User: A lone tryptophan marks the binding site on this target, an ATPase from Ruminococcus, or possibly one domain of it. How does the 82-residue minibinder meet it?

Target: MDIISEILETDRLAEQKLEEAKEKRSSMLLECELEAAEIREDAKNKVEEYRRKKLEESGAGTQDSQLKESGKAQLKALNDAYDNNHEKWENDIVAAITG

Starting binder: SEMEEELARAVEVFQLLLPLARAAKAFVKEKGSPEAAEVLEQLVELMEQALNLIEQLVEASGDPDEEEMAEELKEELEEIKS

Here is the predicted structure of the unmutated complex.
């Protein structure tokens, strides 16, 4: 095997790896979008079914206003962290794929 | 109710983060990417916060179906961290 053939094979392999990375990136982004849509619908259905069952069983289940206050603060922190960061995280993951 | 809405949202956030964490973990394993590892750490931290809230809300209700759901989410997070 001469050196020129080895260089050409290396160039071919590099091009193949780049194309595979592009396809993997596109596939992962599509999977994330499809999964996110399914998760939103599934979470909505689970909560609706859960609310229906809870209303039938006990009516007013919550009894701890201290838990309500802590829960609101925790949910706000969670929402803020997600809303503020998810685009950055998505972009950083995409950059890792391509970089 | 307000508590049910809080549970639904916490579950939603956890589940939205899950595919991102799986993607980041895959790149940590495949390429050893320090950028992906940093993102994974931030995602795991937020998923832990979501799970903690979920577990508090589920404990207050005592509903076996919710307890099973929370355990399933916990198992998903453990898999990400392994």
């Amino acid at each position: 095997m001469d050196i020129i053939s080895e260089i050409l094979e290396t160039d071919r392999l590099a091009e193949q790896k780049l194309e595979e990375a592009k396809e993997k990136r596109s596939s992962m982004l599509l999977e994330c979008e499809l999964e996110a849509a399914e998760i939103r619908e599934d979470a909505k259905n689970k909560v609706e079914e859960y609310r229906r069952k809870k209303l039938e069983e006990s009516g007013a289940g919550t009894q701890d206003s201290q838990l309500k206050e802590s829960g609101k603060a925790q949910l706000k922190a969670l929402n803020d962290a997600y809303d503020n960061n998810h685009e950055k995280w998505e972009n950083d993951i995409v950059a890792a794929i391509t970089g | 109710s307000e508590m049910e809405e809080e549970l639904a949202r916490a579950v939603e956030v956890f589940q939205l983060l899950l595919p991102l964490a799986r993607a980041a973990k895959a790149f940590v394993k495949e390429k050893g990417s320090p950028e992906a590892a940093e993102v994974l750490e931030q995602l795991v931290e937020l998923m832990e916060q979501a799970l903690n809230l979920i577990e508090q809300l589920v404990e207050a209700s005592g509903d076996p179906d919710e307890e099973e759901m929370a355990e399933e989410l916990k198992e998903e997070l453990e898999e990400i961290k392994s």

Reply: Every structure and binding effect here comes from computation, not measurement. The tryptophan, target Trp89, is surrounded by Leu17 from the binder's first helix and Val39, Gln42, Leu43 and Leu46 from its second. These helices also cover target Leu75, Leu78, Tyr82 and Ile93, while the third reaches target Tyr50. This design is the running best until a mutant outranks it.

User: What does Leu7Glu/Gln15Phe/Gln42Phe do to the binder?

Reply: It ranks worse, so the start stays. Originally, binder Leu7 rests against target Tyr50, Gln15 lies on target Ile39, and Gln42 hydrogen-bonds to target Trp89. Glutamate puts charge into a greasy contact and phenylalanine cannot keep that hydrogen bond. Either might hurt, but the mutant has no reliable pose, and the substitutions cannot be judged separately.

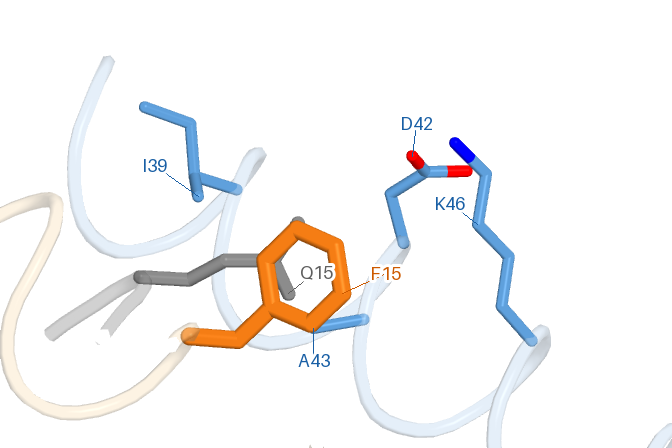
Gln15Phe near target Ile39, Asp42, Ala43 and Lys46, with the old side chain gray, the new one orange and target residues blue. The close-ups each come from a single predicted structure, whose polar contacts are dashed; the text counts only contacts that most of the models share.

User: And Arg9Leu/Gln15Ile/Gln56Trp?

Reply: This mutant is less likely to bind, by the model, and is dropped. Hydrophobic side chains replace binder Gln15 and two hydrogen bonders: Arg9, paired with target Asn79, and Gln56, paired with target Gln74. The resulting complex is too uncertain to show which change matters.

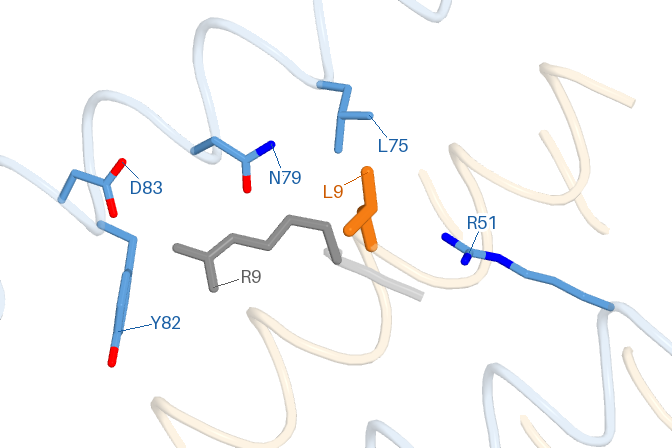
Arg9Leu with target Leu75, Asn79 and Tyr82.

User: What about Glu66Lys, in the third helix?

Reply: It ranks about the same and is not kept. Binder Glu66 hydrogen-bonds to target Tyr50. Lysine still lies against that ring, but bonds to the backbone of target Lys46 and touches Val47. Elsewhere, binder Glu2 loses its salt bridge to target Lys72, so gains and losses may cancel.

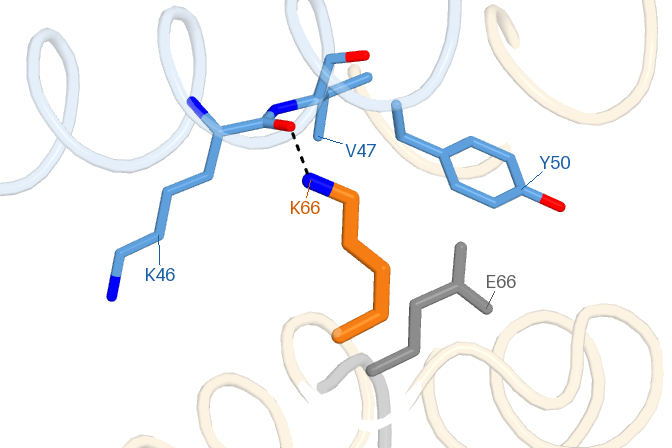
Glu66Lys beside target Lys46, Val47 and Tyr50.

User: How does Glu4Asp/Leu46Met/Asp65Gln fare?

Reply: It is inferior by the score, and the start remains. Beforehand, binder Glu4 lies along target Tyr50, Arg51 and Lys54, Asp65 pairs with target Lys53, and Leu46 nestles among target Leu78, Ala81, Tyr82 and Trp89. Flexible methionine might fit that hollow less well, but with three substitutions and no dependable pose, this is conjecture.

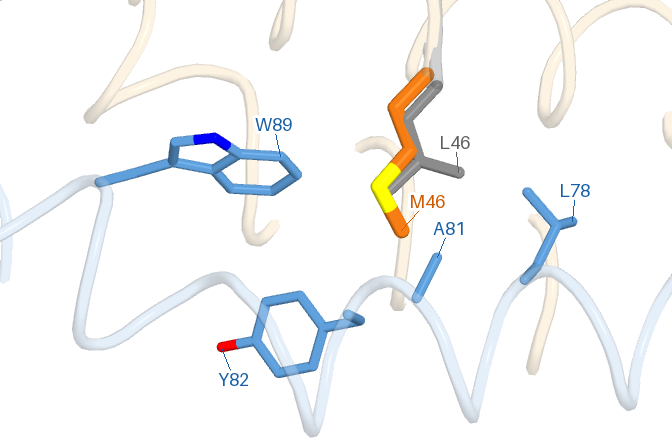
Leu46Met among target Leu78, Ala81, Tyr82 and Trp89.

User: What happens with Arg9Gly?

Reply: It ranks better and becomes the running best. Glycine gives up arginine's hydrogen bond to target Asn79 and only grazes Leu75. One turn away, however, binder Glu6 gains contact with target Gly71 and Lys72, including a hydrogen bond to the latter's backbone. Removing a bulky side chain may let the first helix settle there, despite glycine's usual cost to helix stability.

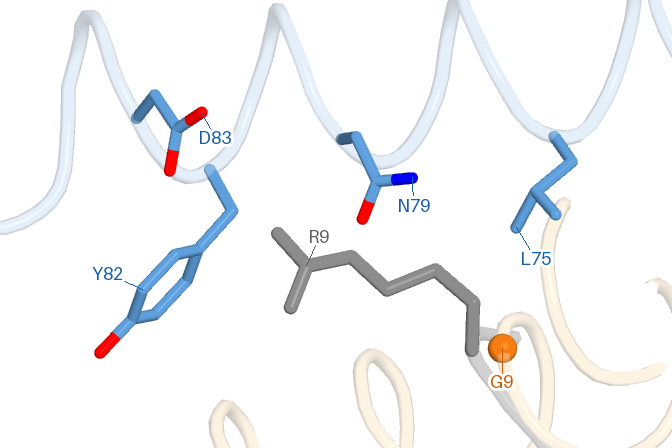
Arg9Gly with target Leu75, Asn79, Tyr82 and Asp83.

User: On that background, what about Met69Asp?

Reply: The score is about level, so methionine stays. In the third helix it touches target Lys46 and Tyr50, whereas the short, charged aspartate finds no lasting partner. The binder shifts, bringing its Glu5 against target Tyr50 and its Glu12 against target Ala43, which perhaps compensates.

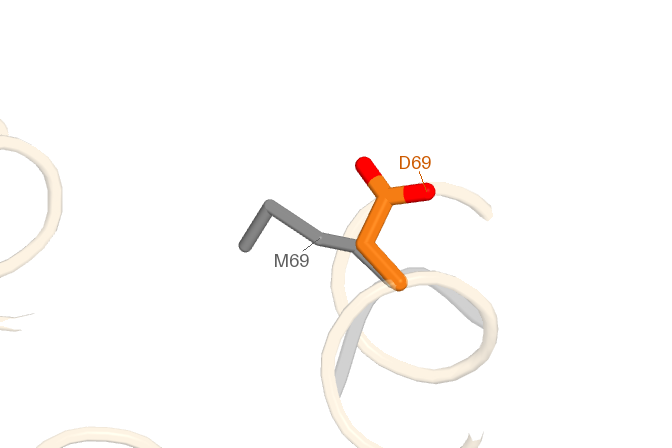
Met69Asp, with the old binder overlaid on the new pose and no target residue near enough to draw.

User: And Glu66Ala?

Reply: It is about as likely to bind, by the model, and is not adopted. Alanine touches target Tyr50 as glutamate does, and binder Glu4, Ser61 and Asp63 also gain contact with that tyrosine. The charge at binder position 66 appears dispensable.

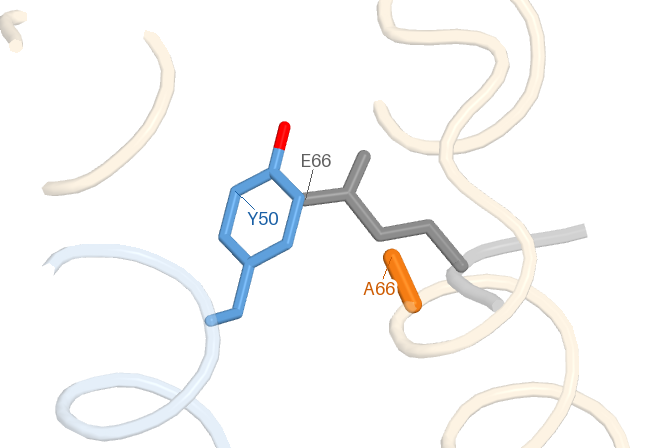
Glu66Ala next to target Tyr50.

User: What about Glu66Val?

Reply: It ranks alongside the running best, which stands. Valine also leans on target Tyr50, joined by binder Glu4 and Asp63, while binder Glu12 loses a salt bridge to target Arg40. A greasier side chain here brings no evident advantage.

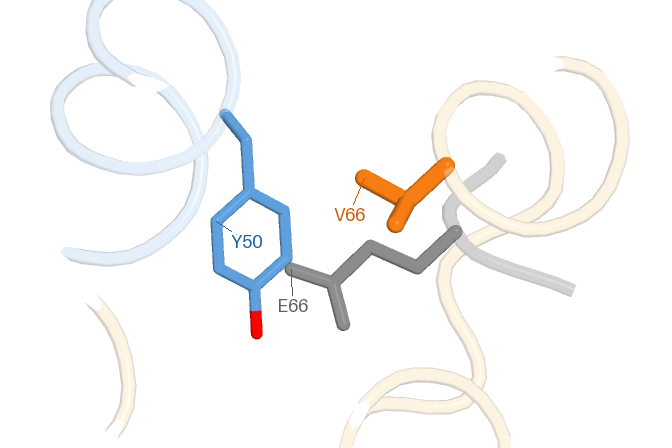
Glu66Val next to target Tyr50.

User: How does Leu17Tyr do?

Reply: The ranking hardly moves, and leucine stays. Tyrosine keeps this first-helix position against target Tyr82 and Trp89 and adds hydrogen bonds to the backbone of target Leu78 and Tyr82. Binder Gln42 loses its packing against Trp89, though, and the cost of burying a hydroxyl may also offset the new bonds.

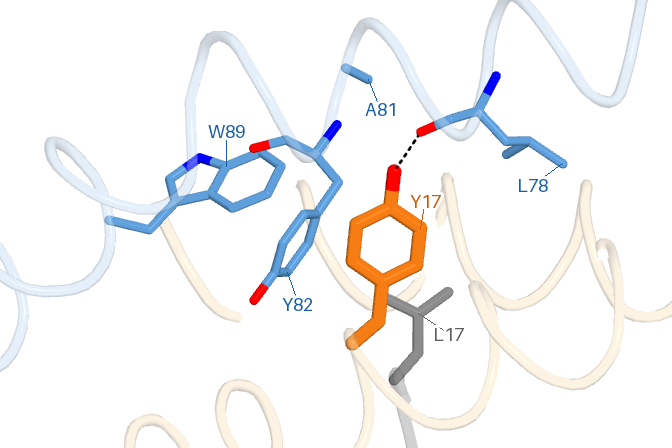
Leu17Tyr among target Leu78, Ala81, Tyr82 and Trp89.

User: And Glu6Ile?

Reply: This mutant is superior by the score, so Glu6Ile joins Arg9Gly in the running best. Isoleucine covers the same target residues, Gly71, Lys72 and Leu75, without glutamate's hydrogen bond, and binder Met3 gains contact with target Leu67. A glycine, a leucine and a lysine's hydrocarbon stem make a largely nonpolar patch, which plausibly suits isoleucine better than a carboxylate.

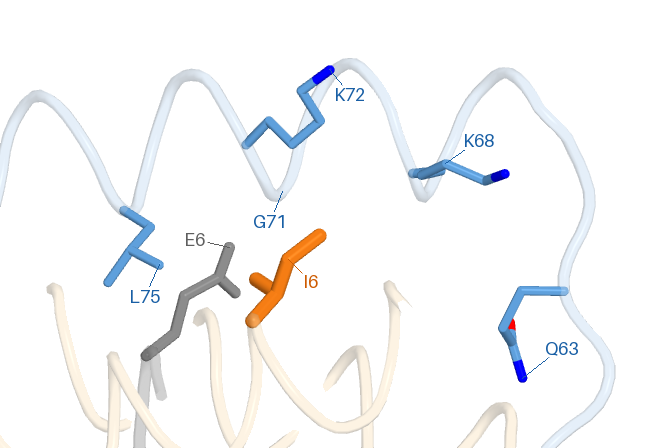
Glu6Ile with target Lys68, Gly71, Lys72 and Leu75.

User: What does Glu12Lys do?

Reply: It ranks about the same and is left behind. In this background, neither side chain holds a persistent target contact from the first helix, which may be why reversing the charge matters little. Binder Met69 comes off target Tyr50 without apparent cost.

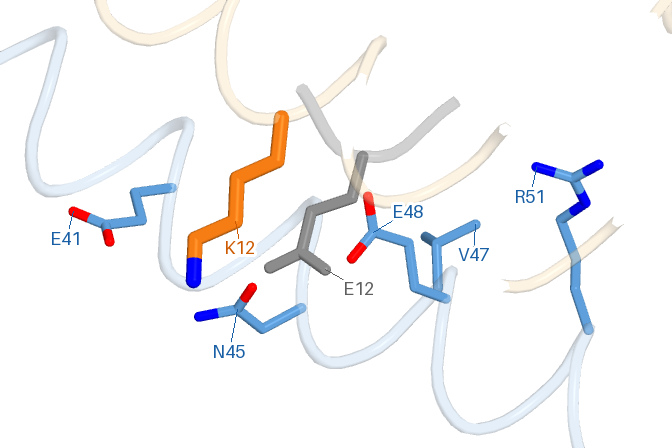
Glu12Lys with target Glu41, Asn45, Val47, Glu48 and Arg51.

User: What about Gln15Asn/Phe27Ala/Glu66Asp?

Reply: It is more likely to bind, by the model, and all three substitutions carry forward. Each shortens a side chain. Binder Phe27 presses on target Ile93 and Ile97, whereas alanine just brushes target Ala96 and Ile97. Binder positions 15 and 66 make only glancing contact before and after. Elsewhere, binder Ile6, Lys31 and Gln56 gain target Lys68, Ile97 and Leu67 respectively, while some packing on target Leu78, Tyr82 and Trp89 is lost. Less bulk may let the helices reseat, but no single substitution can take the credit.

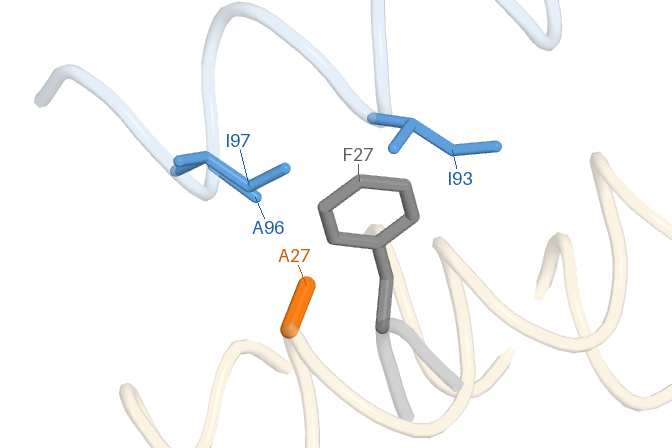
Phe27Ala beside target Ile93, Ala96 and Ile97.

User: How does Leu16Ser compare?

Reply: It is comparable by the score, leaving the running best unchanged. Binder Leu16 spans target Ala36, Ile39 and Tyr82, while the small serine reaches only Tyr82. Binder Leu17 and Gln42 regain their packing on target Tyr82 and Trp89 respectively, possibly making up the difference.

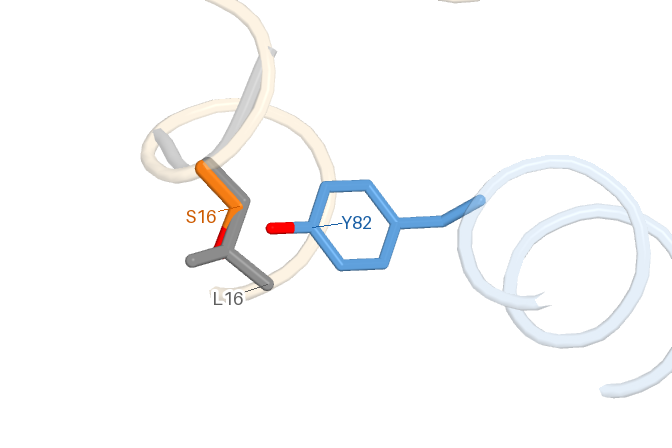
Leu16Ser near target Tyr82, with the old binder overlaid on the new pose.

User: And Glu4Arg/Ala23Ser/Leu53Phe?

Reply: That mutant ranks worse and is set aside. Binder position 4 loses its faint touch on target Tyr50, and Ser23 sits more fully on target Ile93 than alanine does. In the second helix, Phe53 keeps leucine's contacts with target Gln74 and Leu75 and adds Gly71 and Leu78. Meanwhile binder Ile6, Leu20 and Gln56 lose target Lys68, Ile93 and Leu67 respectively. The ring may wedge the surfaces apart, or the hydroxyl may suit its nonpolar neighbor poorly, but neither effect is isolated.

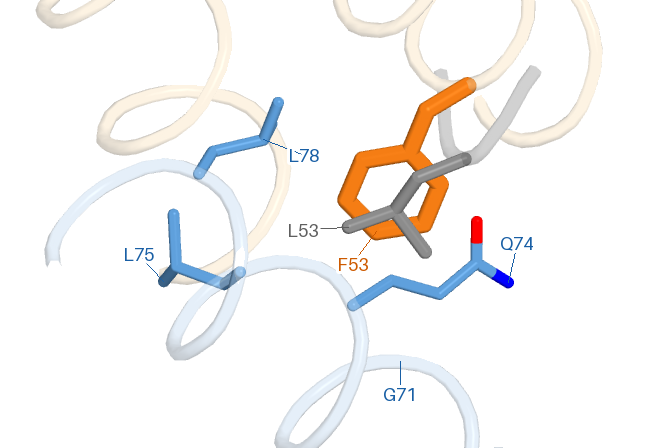
Leu53Phe against target Gly71, Gln74, Leu75 and Leu78.

User: What happens with Glu2Asn/Leu16Glu/Pro19Ala?

Reply: Predicted binding is about as likely as before, and none is kept. Binder Asn2 still touches target Lys68 but, being neutral, forfeits the salt bridges to Lys68 and Lys72. Binder Glu16 retains only target Tyr82, and Ala19 loses proline's contact with target Glu35. Although binder Leu46 regains target Leu78, the contacts do not readily explain why these losses cost so little.

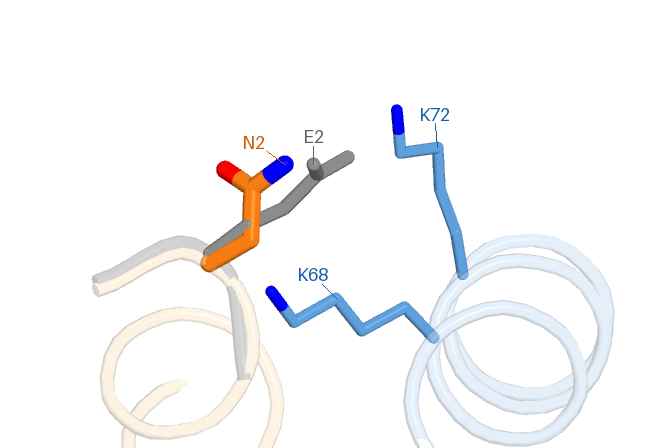
Glu2Asn near target Lys68 and Lys72, with the old binder overlaid on the new pose.

User: And Pro19Lys/Ala50Ser/Asp66Gln?

Reply: It ranks about level, so the running best holds. Binder Lys19 keeps proline's contact with target Glu35, adds a salt bridge to it and reaches Ile39. Binder Ser50 meets target Leu78 as alanine does, and position 66 still only skims target Tyr50. The salt bridge may gain little because water competes for both charges.

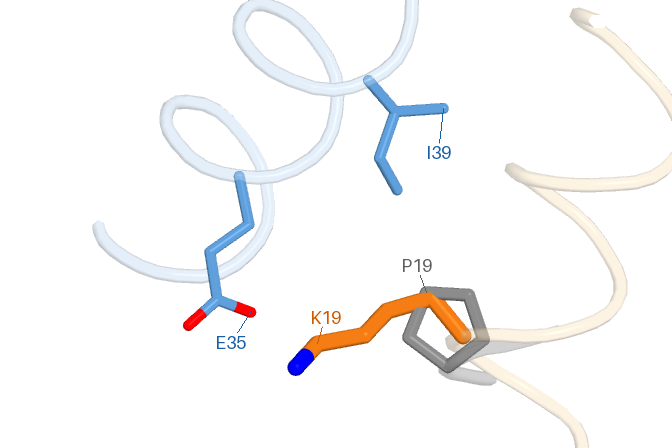
Pro19Lys beside target Glu35 and Ile39.

User: Which design is best overall?

Reply: The one carrying Glu6Ile/Arg9Gly/Gln15Asn/Phe27Ala/Glu66Asp. It ranks far better than the start, and its interface is predicted with confidence.

Its sequence: SEMEEILAGAVEVFNLLLPLARAAKAAVKEKGSPEAAEVLEQLVELMEQALNLIEQLVEASGDPDDEEMAEELKEELEEIKS

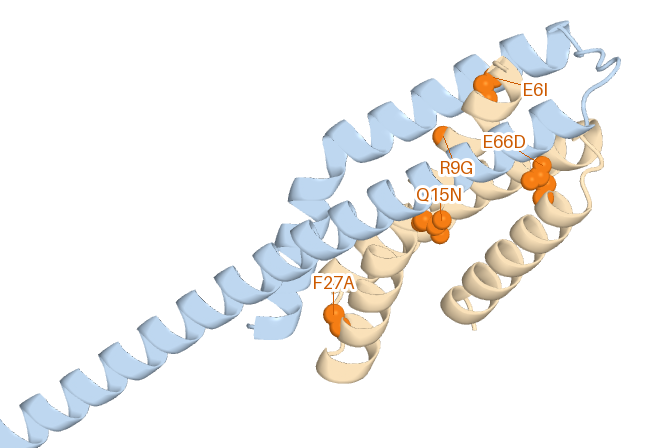
The whole final complex, with the target pale blue, the binder pale orange and side chains that differ from the start as orange spheres.

User: What does this target want from a binder?

Reply: The predictions favor a mostly nonpolar face across the first two helices. Binder Leu17, Val39, Leu43 and Leu46 enclose target Trp89, with Gln42 supplying a hydrogen bond. Binder Leu20 and Ala24 cover target Ile93, Val13 and Ala50 meet target Leu78, Leu53 lies on target Leu75, and Met3, Gln56 and Leu57 reach target Leu67. Most of that rests on modelled contacts alone. The clearest individual preferences are isoleucine over glutamate at binder position 6 and glycine over arginine at 9. Shorter side chains at 15, 27 and 66 are favored as a set.

Binder positions 12, 16, 19, 66 and 69 tolerate varied chemistry, and extra hydrogen bonds or salt bridges do not reliably raise the ranking. The predictions disfavor combinations that put large hydrophobic residues in place of binder Gln15, Gln42 or Gln56, or that replace Leu7, Leu46 or Leu53, though the blame within each combination remains unresolved.